# Minibinder edits against a MEDS domain-containing protein

The target is a MEDS domain-containing protein from Bacillaceae.

Target sequence: MKTKLHELLLGNKSAHLLYAFNSMDNYMKTVVRYILDGIAKDQSIILIENEKYLPFVMRELKIHLTDNELEKIHIVNNFDFYFSTGSYHPPAILGHIEKMYKPLLDQNKSIRTWTHVEWSTIEGPLAIVEELEKVVDKLSADLGLTIMCAYEEEGMPESLRLSLLRTHKFILNDDGVDYSDYYDMENIIEI

Starting binder: SEEELSKILIKEILRLVEIIDKKVPEDDKVWKKMKKIIKKVIKKGDPDTLEMAINYLKNKYDIVD

A model of the two together, with the target as the first chain:
Amino acid sequence: MKTKLHELLLGNKSAHLLYAFNSMDNYMKTVVRYILDGIAKDQSIILIENEKYLPFVMRELKIHLTDNELEKIHIVNNFDFYFSTGSYHPPAILGHIEKMYKPLLDQNKSIRTWTHVEWSTIEGPLAIVEELEKVVDKLSADLGLTIMCAYEEEGMPESLRLSLLRTHKFILNDDGVDYSDYYDMENIIEI
Amino acid sequence: SEEELSKILIKEILRLVEIIDKKVPEDDKVWKKMKKIIKKVIKKGDPDTLEMAINYLKNKYDIVD
Repeated sequence: MKTKLHELLLGNKSAHLLYAFNSMDNYMKTVVRYILDGIAKDQSIILIENEKYLPFVMRELKIHLTDNELEKIHIVNNFDFYFSTGSYHPPAILGHIEKMYKPLLDQNKSIRTWTHVEWSTIEGPLAIVEELEKVVDKLSADLGLTIMCAYEEEGMPESLRLSLLRTHKFILNDDGVDYSDYYDMENIIEI
Repeated sequence: SEEELSKILIKEILRLVEIIDKKVPEDDKVWKKMKKIIKKVIKKGDPDTLEMAINYLKNKYDIVD
């Protein structure tokens, strides 16, 4: 039996979730519901999204949210987020992440993050993606953050899938949220 | 060999920039900003980062080799 996302988030102070999506329609319903739930709980939203999907997400949010509520949503382009320092390595990205969160945390804001992570070929740099997700997992736990990482599932290499399952405690799908059977606390502590 | 891999990947990303420049309007603000970031990626020259950026550009702009 799967747990509903909102129930899981009520019972947990932090969550690092994987959303392996298979359709744009389900993606849009899921991200909109996730953001609306956060706004209803008086959270600030960090939305890291591409320019193709962003207009569709915002169109749906504007149906349900006031201008003041929309101002709680902080939008960052995902290419800019991952590449703006010139390095995809975790120390560079982590420093950028911490600078983004610090002003909100200093104001005692509760934060909910949605990240659309685009991948396209995997054989070369898979270790760097897993290393990054391990750092994000620790950051989520240390700072008490809810972070959703959305990856398109179609054509995903098994090695990438396993890396993501090892680094995310919770797996979101269309039927609800499950614990990842591959999540291993020792892998997070290694090195 | 890492320096040589970096040189190969830089040549590839510059080839992609040229292709994308021809596909995208000259005043496209998203692409202009992406090009500034790509210059930083090239300057750093990290092969893993270059490969990730190359893959992102090919997917985003439907470039098939």

All structures and binding outcomes here come from computation, and none has been measured.

## Val41Ile

Val41Ile has this predicted consequence for complex formation: a large loss. In the parent, here the starting design, Val41 of helix 2 rests against the target's Phe83 and Gly86. The candidate cannot be placed reliably on the target, perhaps because this spot has no room for an extra carbon.

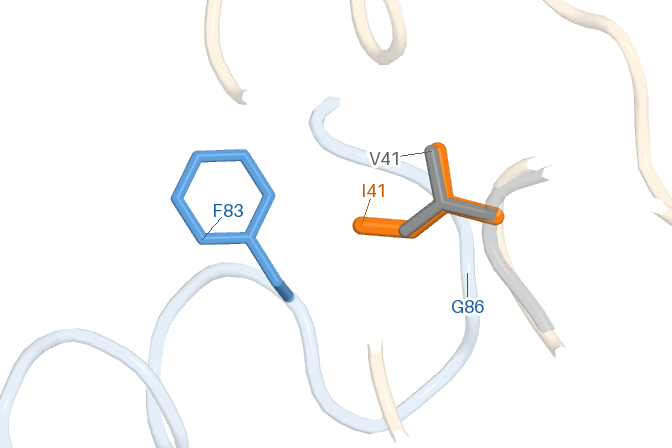
Val41Ile overlaid on the parent's pose near target Phe83 and Gly86, with the old side chain gray, the new one orange and target residues blue. In every panel, a dashed line is a polar contact in that particular model; only those that persist from model to model count as bonds in the text.

## Lys33Arg + Thr49Val + Glu51Tyr + Tyr56Arg

The way I see it, this set is a major loss for predicted binding. In the parent, Lys33 pairs with target Asp80, Thr49 hydrogen-bonds to the backbone of target Tyr88, and binder Glu51 touches target Pro125. Tyr56 lies against the target's Phe79 and Phe83 and hydrogen-bonds to its Asn78 and Glu118. No dependable pose emerges. Losing Thr49's hydroxyl or putting charge beside the phenylalanines could hurt, but neither is isolated.

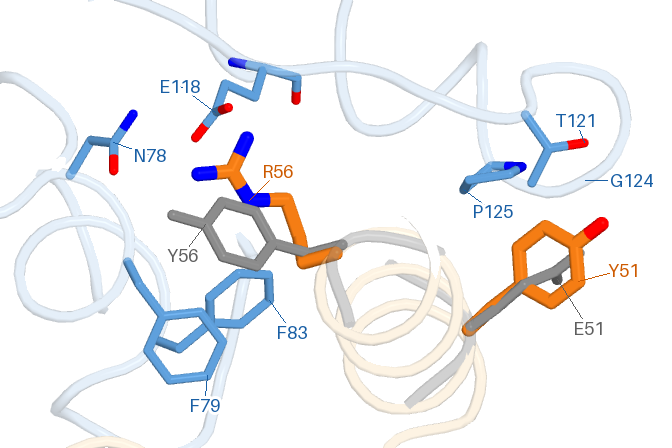
Tyr56Arg and Glu51Tyr overlaid on the parent's pose, with target residues including Phe79, Phe83, Glu118 and Pro125.

## Ala53Val

Under Ala53Val, predicted binding is far worse. Ala53, in helix 3, sits against target Phe83, and with valine the binder finds no convincing placement. A branched side chain probably crowds a ring that a lone methyl accommodates.

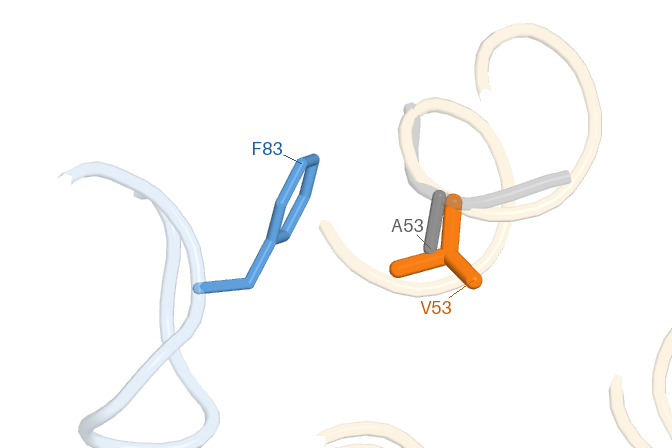
Ala53Val overlaid on the parent's pose beside target Phe83.

## Met34Leu + Lys40Ile + Lys44Gln + Glu51Asp

With these edits in place, predicted binding falls steeply. The parent's Met34, Lys44 and Glu51 touch the target's Phe79, Gly86 and Pro125, respectively, and Lys40 hydrogen-bonds to the backbone of target Ser84. Isoleucine's side chain cannot donate such a bond, but with an uncertain pose and simultaneous edits, the cause stays open.

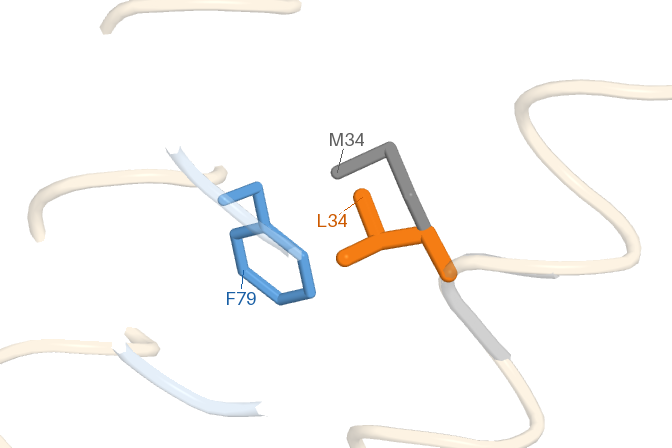
Met34Leu overlaid on the parent's pose beside target Phe79.

## Val30Leu

Val30Leu is worth a look, because it sharply impairs predicted binding. Val30, in helix 2, touches target Glu51, while the leucine candidate has no trustworthy pose. Extra hydrophobic bulk may fit poorly beside that acid.

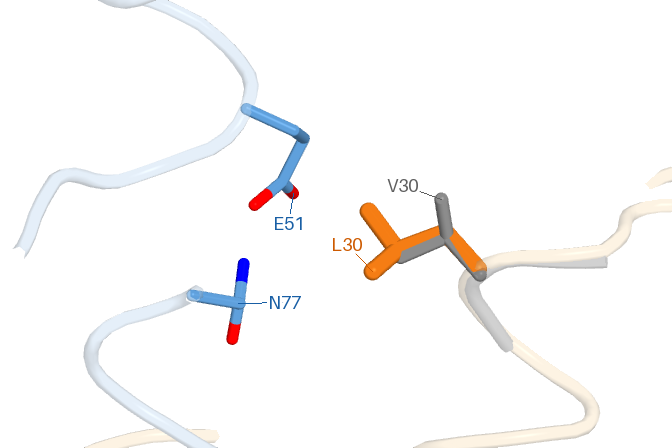
Val30Leu overlaid on the parent's pose near target Glu51 and Asn77.

## Asp46Ser

Relative to the parent, Asp46Ser is predicted to be highly detrimental to binding. Asp46, in the loop between helices 2 and 3, hydrogen-bonds to target His89. Serine is shorter and uncharged, so it may fail to hold the histidine, though the pose is too uncertain to confirm this.

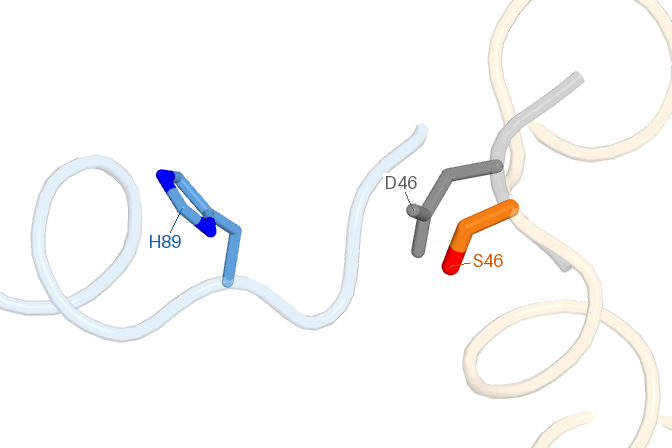
Asp46Ser with target His89.

## Ile37Val

Ile37Val has this computed consequence for complex formation: a heavy loss. From helix 2, Ile37 covers the target's Phe79, Asp80, Phe83 and Ser84. With one carbon fewer, no reliable complex appears, which suggests that isoleucine's full volume is needed here.

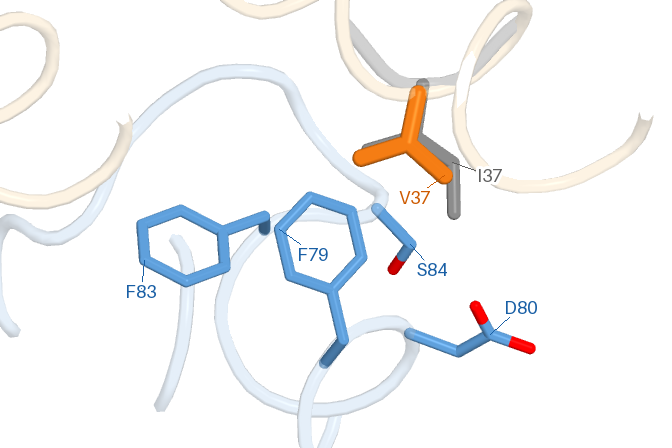
Ile37Val overlaid on the parent's pose among target Phe79, Asp80, Phe83 and Ser84.

## Asn59Trp

As I read the prediction, Asn59Trp is a loss for binding. Asn59, in helix 3, only grazes target Glu118, whereas tryptophan lies against it. The added contact does not pay, possibly because a large ring shields the carboxylate from water. The starting design remains the parent.

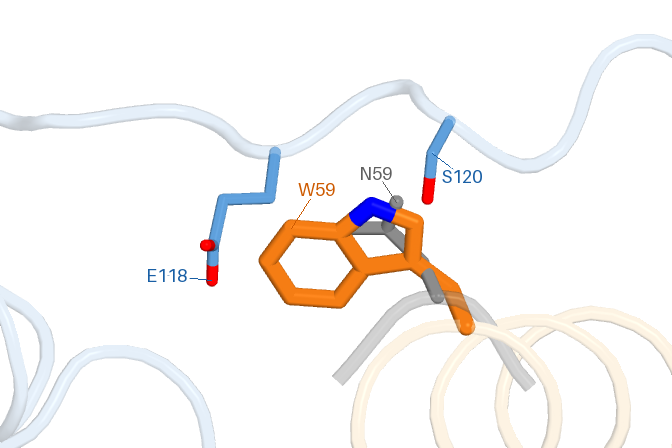
Asn59Trp near target Glu118 and Ser120.

## Met34Gln

Under Met34Gln, predicted binding is better. Glutamine keeps methionine's contact with target Phe79, and its amide may better suit the polar residues nearby. Elsewhere, binder Lys44 gains a hydrogen bond to the backbone of target Thr85, Asp48 reaches target Ile128, and Asn59 replaces Tyr56 in hydrogen-bonding to target Glu118. Val41 loses touch with target Phe83. The benefit may therefore be partly indirect. This candidate becomes the parent.

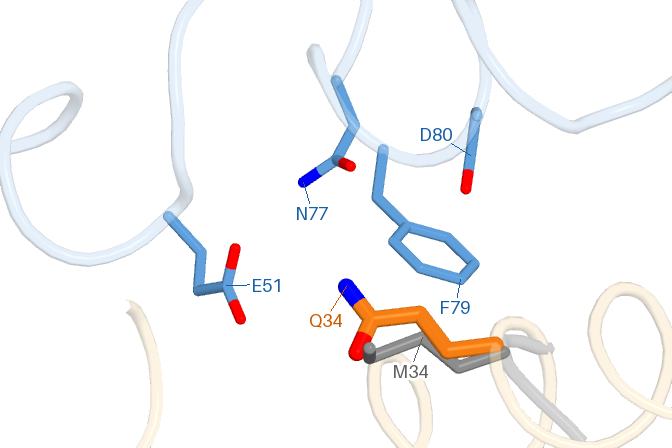
Met34Gln among target Glu51, Asn77, Phe79 and Asp80.

## Lys60Ala

With Lys60Ala in place, predicted binding rises substantially. Alanine, in helix 3, gives up lysine's salt bridge with target Glu51 but still touches that residue. Binder Gln34 gains a hydrogen bond to target Asn77, and Ala53 and Tyr56 reach the target's Phe79 and Tyr82, respectively. Asp48 leaves target Ile128, and Tyr56 loses its bond to target Asn78. Removing the long side chain plausibly lets the helices settle better, outweighing the salt bridge. The edit carries forward.

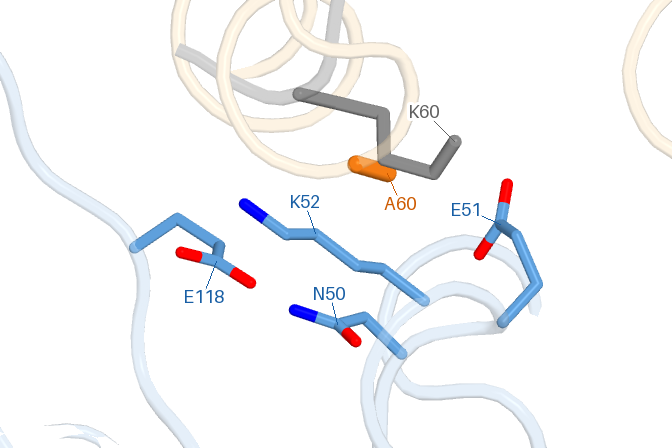
Lys60Ala near target Asn50, Glu51, Lys52 and Glu118.

## Ala53Gln

Ala53Gln merits a look, because it severely impairs modelled binding. Ala53 touches target Phe79 and Phe83, whereas glutamine hydrogen-bonds to target His64 in a different pose. As with valine, the likely reading is that a larger side chain does not fit against the rings.

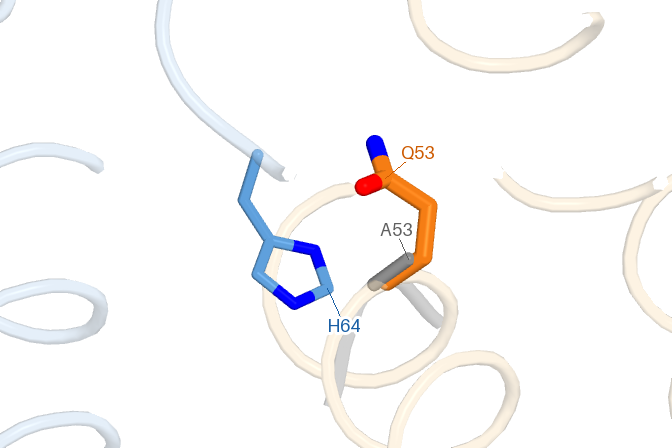
Ala53Gln with target His64, the parent overlaid on the new pose.

## Asp28Ser + Lys44Leu + Glu51Ala + Asn55Val

Relative to the parent, this set is predicted to benefit binding. Loop position 28 has no persistent target contact either way. Leu44 only brushes target Thr85 and Gly86, losing lysine's backbone hydrogen bond. Binder Glu51 lay against target Gly124 and Pro125, while alanine just grazes Ile122. Val55 gives up asparagine's hydrogen bond to target Ser120 and skims that loop.

Elsewhere, Gln34 trades a hydrogen bond with target Glu51 for one with Asp80, and Lys40 settles against target Thr85 and Gly86. Met52 loses target Val129, and Ala53 loses target Phe79. These contacts do not clearly explain the gain, and no single edit can claim it. All four enter the parent.

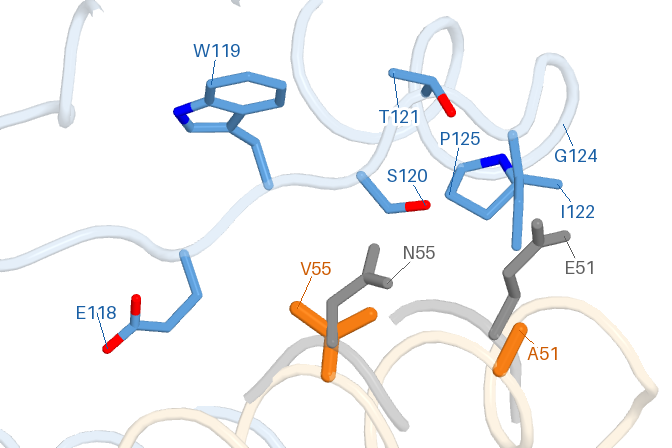
Asn55Val and Glu51Ala beside the target loop, including Trp119, Ser120, Ile122 and Pro125.

## Ala60Gly

Ala60Gly has this predicted consequence for complex formation: essentially no difference. Both residues make a backbone-to-backbone hydrogen bond with target Lys52, which needs no side chain. Binder Lys40 loses contact with target Thr85 and Gly86, and Asp46 sits less closely against target His89, at no evident cost. The parent keeps alanine.

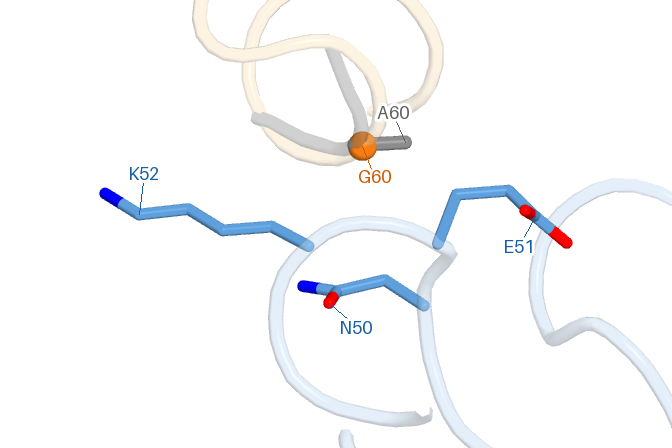
Ala60Gly near target Asn50, Glu51 and Lys52.

## Met52Asn

The way I see it, Met52Asn is a non-event for predicted binding. From helix 3, methionine touches the target's Phe83, Tyr88, Trp119 and Pro125. Asparagine retains Phe83 and Tyr88, so the longer reach appears dispensable. Methionine stays.

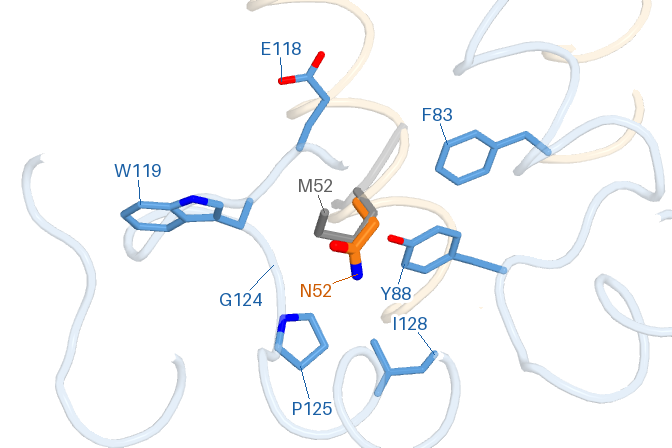
Met52Asn among target residues including Phe83, Tyr88, Trp119 and Pro125.

## Val30Leu + Met52Ile + Ala53Glu + Leu57Val

Under these edits, computed binding is much worse. In the parent, Val30 meets target Glu51, while Met52, Ala53 and Leu57 line the target's aromatic patch around Phe79 and Phe83. The candidate has no credible pose. Val30Leu and larger residues at 53 were each damaging alone on earlier parents, so they are suspects, though blame cannot be apportioned.

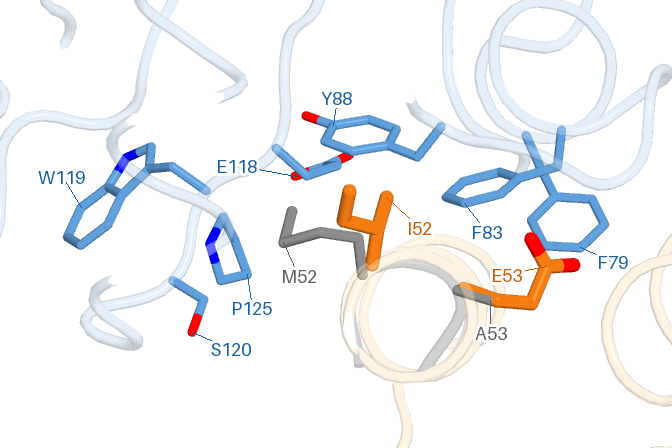
Met52Ile and Ala53Glu overlaid on the parent's pose, with target residues including Phe79, Phe83 and Tyr88.

## Leu44Tyr + Thr49Glu + Leu57Val + Tyr61Phe

With this set in place, predicted binding drops a long way. Tyr44 loses leucine's light contact with target Thr85 and Gly86, and Lys40 also leaves them. Glu49 keeps the bond to the backbone of target Tyr88 and adds a bond to Ser87 and contact with His89, but leaves Phe83. Val57 still touches target Phe79, while Phe61 loses tyrosine's contact with target Glu51. Uncovering Phe83 may contribute, though no edit is isolated. The parent is unchanged.

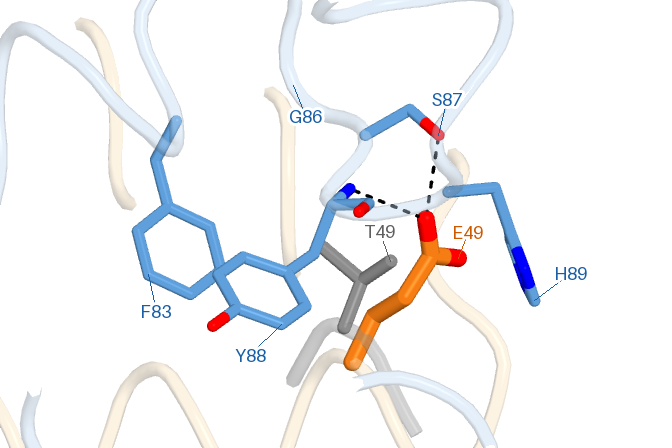
Thr49Glu among target Phe83, Gly86, Ser87, Tyr88 and His89.

## Lys33Arg

Lys33Arg is worth a look, because it hardly moves predicted binding. Either residue, from helix 2, forms a salt bridge with target Asp80, so the two positive side chains seem interchangeable. That makes it a less likely culprit in the earlier combination, although the parent has since changed. Lysine stays.

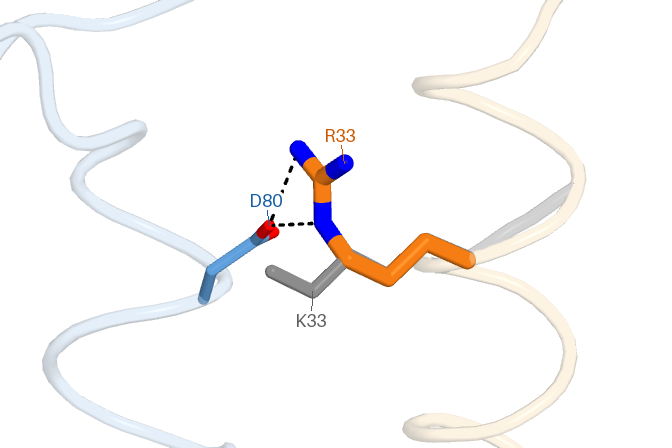
Lys33Arg with target Asp80.

## Tyr56Phe

Relative to the parent, Tyr56Phe is likely neutral for predicted binding. The ring still touches the target's Asn78, Phe79, Tyr82, Phe83 and Glu118, and now Tyr88 too. The hydrogen bond to Glu118's backbone disappears, as does binder Gln34's bond to target Asp80. The ring appears to matter more than its hydroxyl. The parent keeps tyrosine.

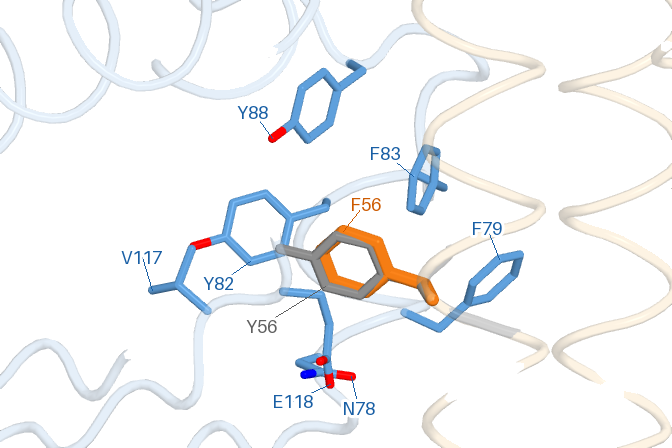
Tyr56Phe among target residues including Phe79, Tyr82, Phe83, Tyr88 and Glu118.

## The best design

The best design carries Asp28Ser + Met34Gln + Lys44Leu + Glu51Ala + Asn55Val + Lys60Ala. It is predicted to bind far better than the starting design, with a confidently modelled interface.

Final sequence: SEEELSKILIKEILRLVEIIDKKVPEDSKVWKKQKKIIKKVIKLGDPDTLAMAIVYLKNAYDIVD

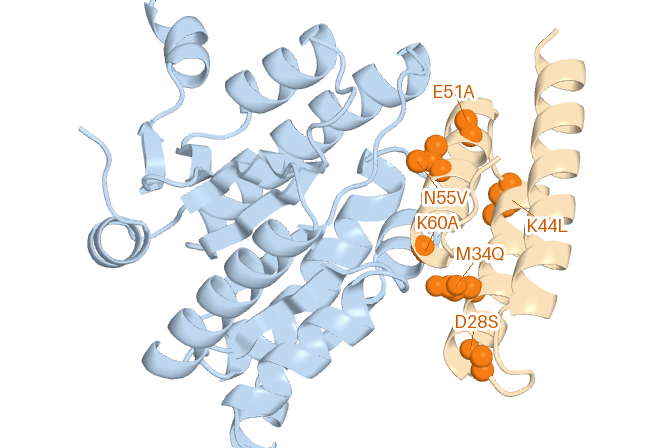
The final complex, with the target pale blue, the binder pale orange and side chains that differ from the start as orange spheres.

## What this target wants

The predictions favor a close fit of binder helices 2 and 3 over the target's Phe79, Phe83 and Tyr88. On the binder, that means isoleucine at 37, valine at 41, alanine at 53 and an aromatic ring, tyrosine or phenylalanine, at 56. Position 52 is more forgiving, accepting methionine or asparagine.

Around this core, they favor Asp46 for target His89, Gln34 for target Asn77 and Asp80, and alanine or glycine at 60, where the backbone meets target Lys52. Lysine or arginine serves at 33, opposite target Asp80. Thr49 is prudent to keep, although it was only changed in combinations. Ser28, Leu44, Ala51 and Val55 are supported only as a group.

The predictions argue against enlarging binder positions 30, 41 or 53, shortening Ile37, replacing Asp46 with serine, placing tryptophan at 59 or restoring lysine at 60. An added contact or salt bridge does not by itself improve predicted binding, and the fit over the aromatic patch appears to count for more.